Client: The target is the molybdopterin-guanine dinucleotide biosynthesis protein B (MobB) domain-containing protein from unclassified Thermoplasmatales.

Target sequence: MHTTLEMSEKVFGIYGKSDTGKTTLIIDIVKNLTKEGFNIASIKITNKKIGIDTKGKDTWKHAEAGSKLIVFSSPIETNFIFKKSKDLSEIIKIINQINKYDLILVEGANDKHIPKIRIGNIEERENTIFTYSGNLKEVIEFLKTKFLGGKNDNKS

Starting minibinder: SAEYAYLSLNGPDPLADAPGEVMIILLLPDDITNDDLARAILAALEVAREERATGKEVVIEVSVSEDGELDYEVLTPEEYEAKLAAQ

Consultant: Every structure and effect on binding discussed here is a computational prediction, with nothing measured.

Client: Round one is I41F+Y80N. In the binder's helices, I41 rests against target L69, F80 and I98, while Y80 grazes target H62. Is the pair harmful or helpful?

Consultant: Very harmful, the prediction says. No reliable bound structure emerges. Phenylalanine may crowd a hydrophobic patch that suits isoleucine, but losing the tyrosine could also matter.

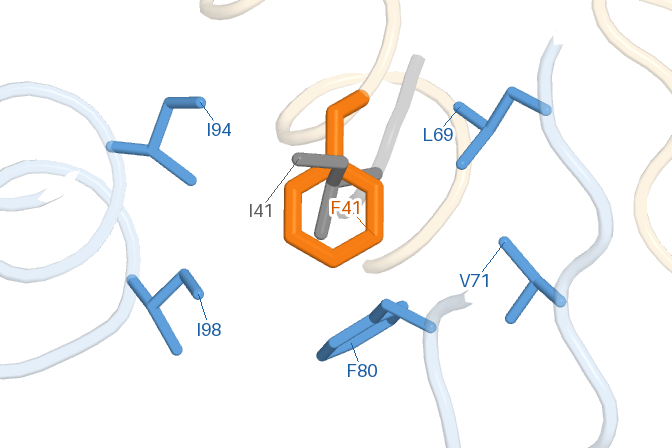
I41F near target L69, F80 and I98, with the old side chain gray, the new one orange and target residues blue. Here and below, any dashes link polar atoms that lie close in one sampled model; the description keeps to bonds found in a majority of the models.

Client: Could L9A+L26A give a tighter hold? Binder L9, in the first strand, contacts target A41, F80, I98 and Y101 and pairs backbones with T78. L26, in the second, pairs with and leans on target L69.

Consultant: No, a looser hold is predicted, with uncertain placement. Alanine can still make backbone hydrogen bonds, so lost hydrophobic bulk at either or both positions is the likelier cause.

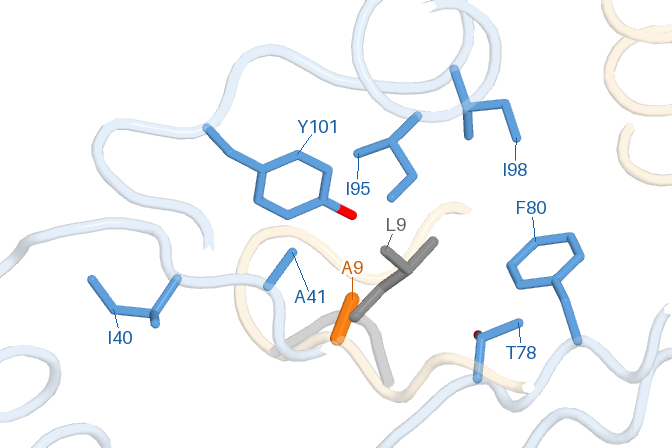
L9A with target A41, F80, I98 and Y101.

Client: Should G20E go into affinity maturation? This binder loop glycine brushes target S73, S74 and P75.

Consultant: No; it is expected to undermine binding. The glutamate finds no lasting partner, though binder Y6 gains contact with target I52. The contacts explain little; perhaps the loop needs glycine's flexibility.

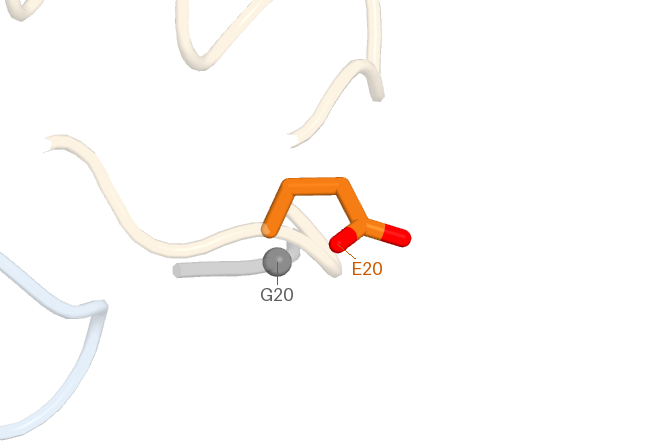
G20E, with no target residue close enough to draw.

Client: Is L9F+I41V harmful or helpful? Both original binder residues touch target F80 and I98.

Consultant: Severely harmful, by prediction, leaving no dependable pose. Enlarging one side chain and shrinking the other may spoil their shared fit, though neither replacement can be blamed alone.

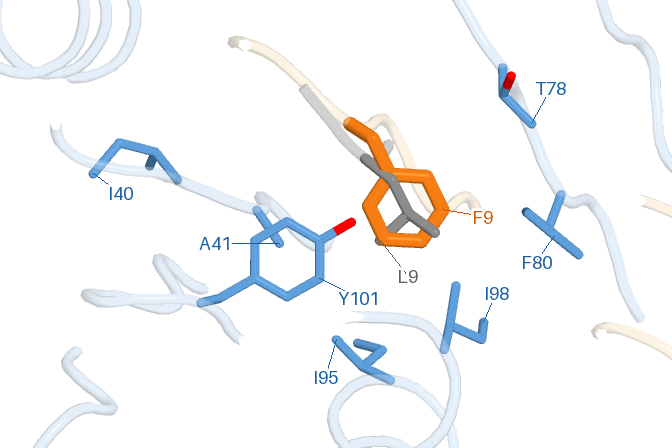
L9F among target A41, F80, I98 and Y101.

Client: Could E21N tighten the hold? Binder E21, just before the second strand, lies against target F72 and S74.

Consultant: No, the modelled hold is looser, and the binder's position is unclear. Asparagine is shorter and may not reach that surface.

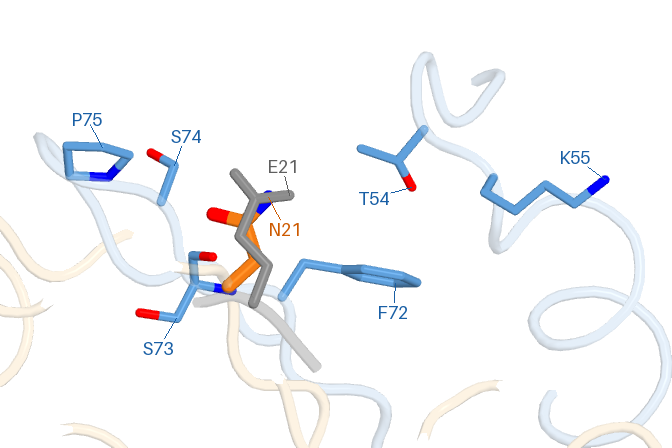
E21N beside target F72, S73 and S74.

Client: Should S1R+L9H go into maturation? Binder S1 has no regular partner, while L9 occupies the patch around target F80 and I98.

Consultant: No; computed binding suffers, and no convincing complex forms. Polar histidine plausibly suits those greasy neighbours poorly, although the arginine's effect is not separated out.

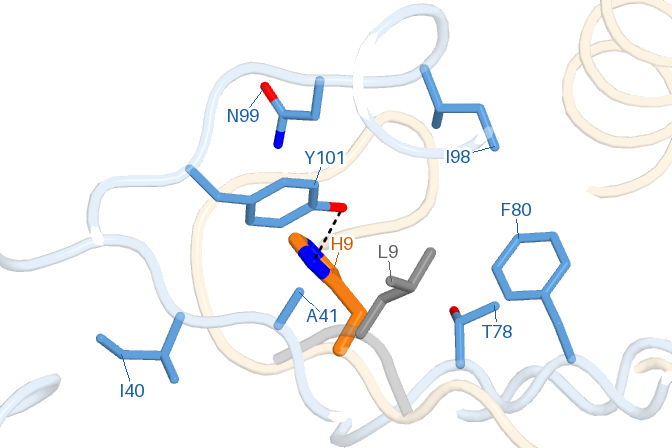
L9H near target F80, I98 and Y101.

Client: Is E21Y harmful or helpful, given the glutamate's contact with target F72 and S74?

Consultant: Neither, going by the prediction. Tyrosine keeps the F72 contact without S74, and binder M23 also meets F72. Negative charge therefore seems dispensable, and reach may matter more. The starting sequence remains the best design so far.

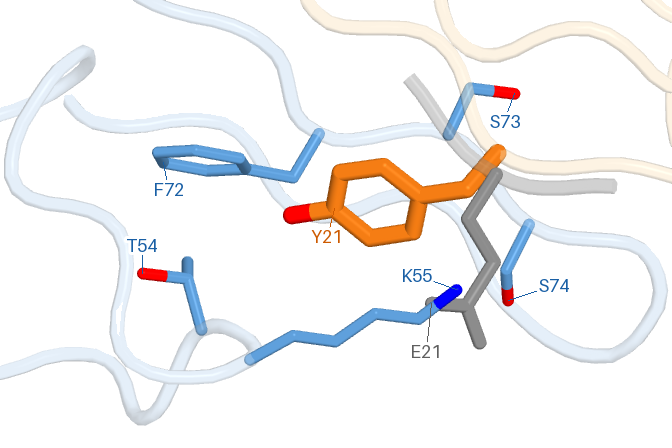
E21Y beside target F72 and S74.

Client: Could I24W+D30L give a tighter hold? Binder I24 pairs its backbone with target V71, and the loop residue D30 forms a salt bridge with target K68.

Consultant: No, a far looser one is predicted, without a trustworthy pose. Tryptophan may obstruct strand pairing, and leucine cannot form the salt bridge. Either could be responsible.

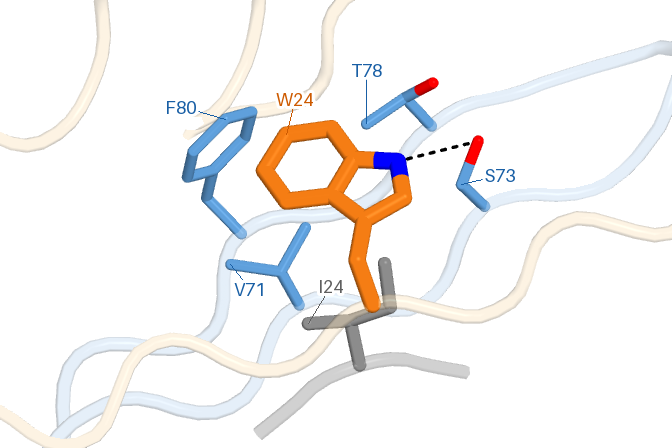
I24W with target V71, S73, T78 and F80.

Client: Should L42W go into maturation? L42, in the binder's first helix, touches I98 on a target helix.

Consultant: No; predicted binding drops sharply, and the docking becomes unreliable. The large indole ring probably cannot fit where leucine sits between the helices.

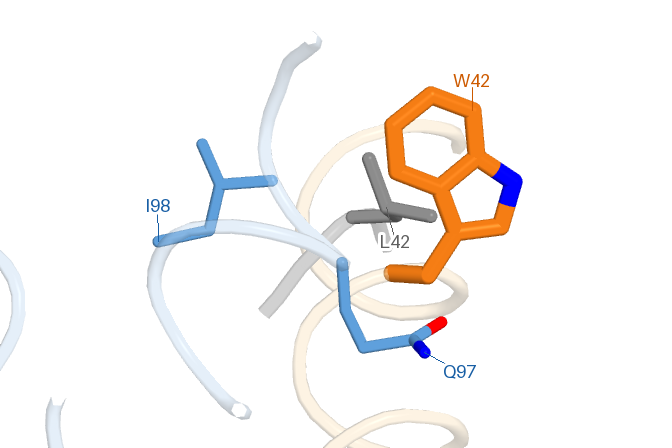
L42W next to target Q97 and I98.

Client: Is E21A, at the binder position facing target F72 and S74, harmful or helpful?

Consultant: Harmful in the model, which cannot place the binder with confidence. Alanine and asparagine both lose ground while tyrosine holds level, suggesting a need for side-chain length.

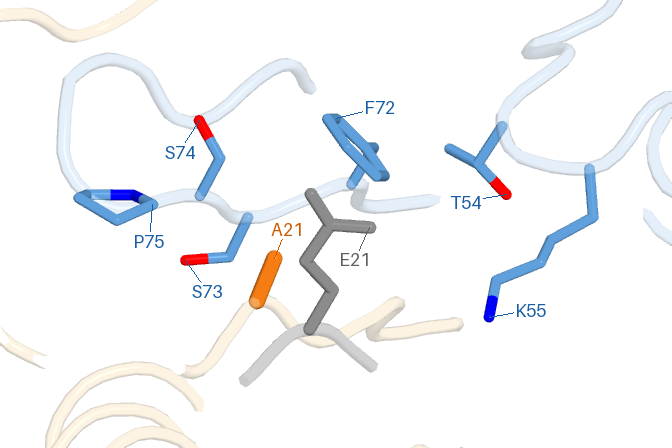
E21A near target F72 and S74.

Client: Could A2D+P14N tighten the hold? Both lie in binder loops: A2 skims target T46 and N47, and P14 contacts target N99.

Consultant: Yes, a tighter hold is predicted, making this the best design so far. D2 forms a salt bridge with target K83, while N14 lightly touches target S74, P75, T78 and Y101. Binder D13 gains hydrogen bonds to target N39, though binder R52 loses its bond to the S74 backbone. Charge pairing and a rearranged loop may both contribute.

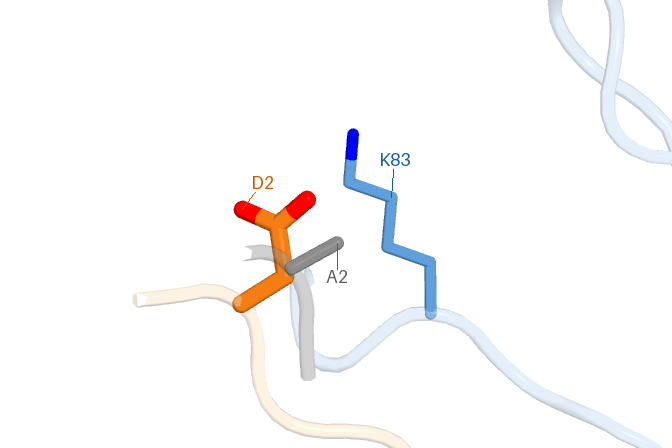
A2D with target K83.

Client: Should L7E join them in maturation? Binder L7 pairs backbones with target F80, and its side chain meets F80, F82 and I95.

Consultant: No; it is predicted to undermine binding badly, and no credible pose remains. Burying a carboxylate among those hydrophobic residues would probably cost water contacts with nothing to compensate.

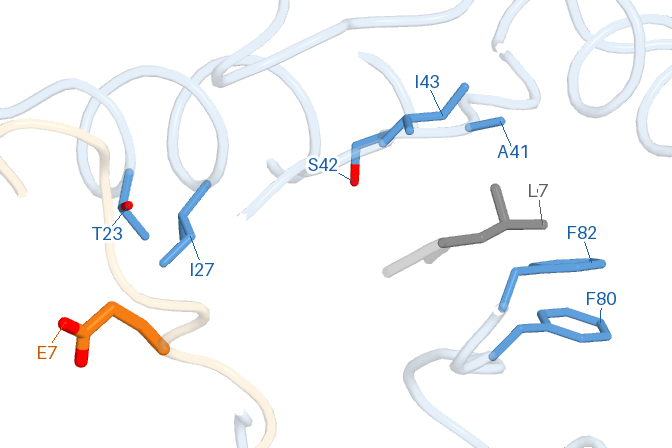
L7E laid onto the earlier design's pose, near target I43, F80 and F82.

Client: Is E57Y harmful or helpful? This binder loop glutamate makes only glancing contact with target K55.

Consultant: Helpful, the prediction indicates, so it joins A2D+P14N in the best design so far. Tyrosine lies against target K55 and G56 and hydrogen-bonds to the K55 backbone. Binder N14 also gains hydrogen bonds to target I76 and T78, and binder A16 meets target P75. A ring with a polar tip may suit this edge better than a charge.

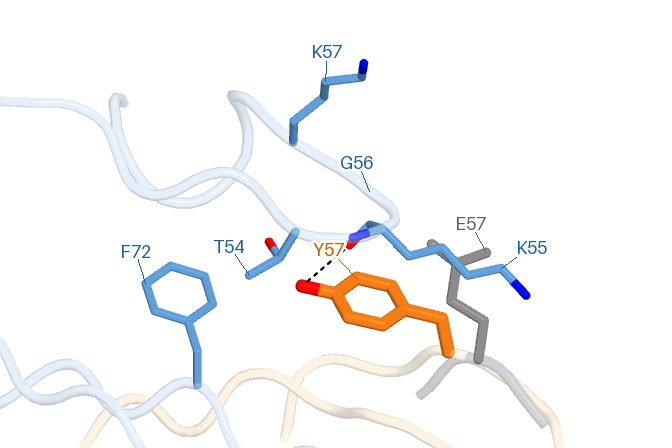
E57Y beside target K55 and G56.

Client: Could P19Q+G55M give a tighter hold? In the binder's loops, P19 just reaches target P75, and G55 has no consistent contact.

Consultant: No, the computed hold is much looser. Neither new side chain adds a contact. Binder L45 meets target F80, but binder Y6 and D13 lose hydrogen bonds to target K48 and N39, respectively. Proline and glycine may shape these loops, making the damage indirect.

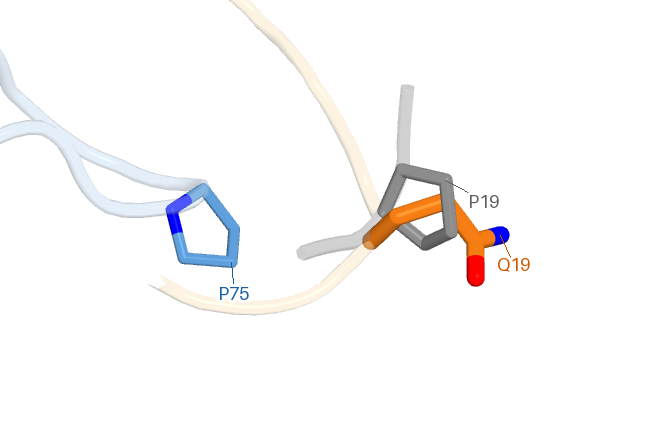
P19Q near target P75.

Client: Should A5T go into maturation? Binder A5, in the first strand, pairs backbones with target F82.

Consultant: Yes; it boosts predicted binding and is carried into the best design so far. T5 keeps that pairing, nestles against target I45, F82 and I91, and hydrogen-bonds to the K86 backbone. Binder E3 shifts its backbone pairing from target K84 to S85, while binder D13 and N14 lose bonds to target N99 and I76, respectively. Threonine favors strands, and its methyl and hydroxyl seem well matched to this partly polar site.

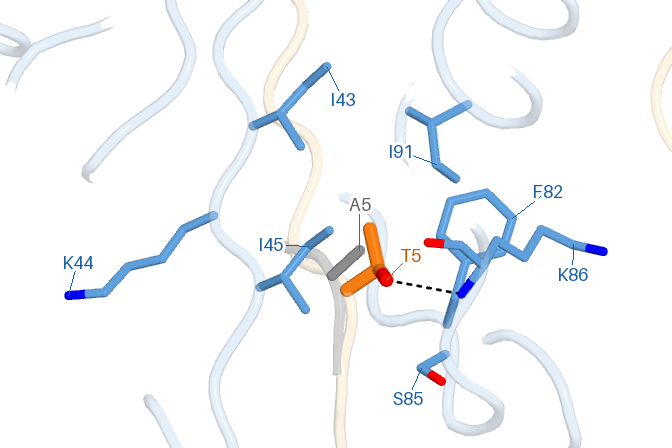
A5T among target I45, F82, K86 and I91.

Client: Is Y6H+E21I harmful or helpful? Binder Y6 pairs with target K44, contacts T46, I50 and I81, and hydrogen-bonds to the K48 and I50 backbones. Binder E21 now touches only S74.

Consultant: Strongly harmful, as modelled. H6 keeps the K44 pairing and bonds to target N79, but loses tyrosine's other contacts. I21 touches target F72 and S74. Binder L9 and L37 also lose contact with target I98 and I94, respectively. Losing tyrosine's reach looks the likelier cause, but the replacements are not separated.

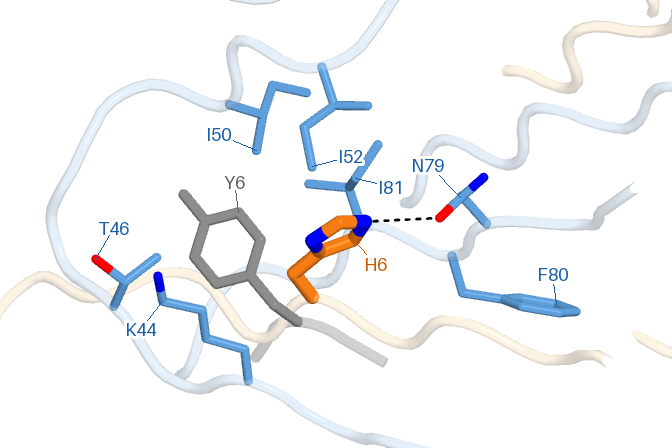
Y6H with target K44, T46, I50, N79 and I81.

Client: Which design is best overall?

Consultant: The one carrying A2D+A5T+P14N+E57Y, predicted to bind far better than the start, with a confidently modelled interface.

Its sequence: SDEYTYLSLNGPDNLADAPGEVMIILLLPDDITNDDLARAILAALEVAREERATGKYVVIEVSVSEDGELDYEVLTPEEYEAKLAAQ

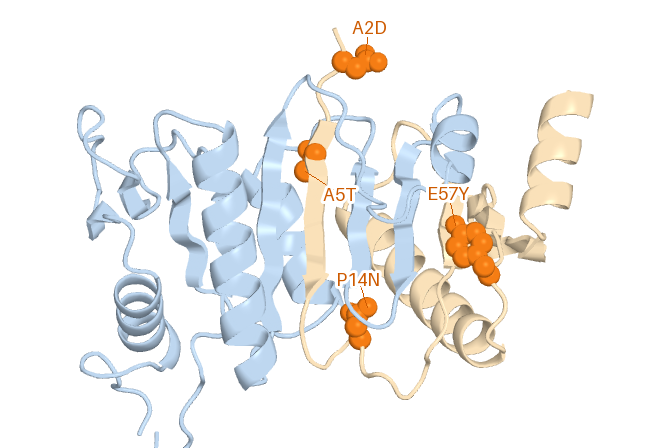
The final complex, with the target pale blue, the binder pale orange and side chains that differ from the start as orange spheres.

Client: What does this target want from a binder?

Consultant: The predictions favor backbone pairing supported by closely fitted side chains. Binder residues 4 to 10 run between target strands 40 to 46 and 78 to 82, while binder V22, I24 and L26 pair with target S73, V71 and L69.

They favor medium-sized aliphatic residues at binder 7, 9, 41 and 42, against target F80, F82, I95 and I98. The evidence is most direct for 7 and 42, since 9 and 41 change only alongside other positions. Threonine suits binder 5, tyrosine appears worth keeping at 6, and 21 seems to need a long side chain, charged or not.

At the edges, they favor tyrosine at binder 57 and the D2 and N14 combination, although the D2 and Y57 contacts are not prominent in the final model. They disfavor charge at 7, a bulky ring at 42, short side chains at 21 and, more tentatively, replacing the loop residues P19, G20 and G55.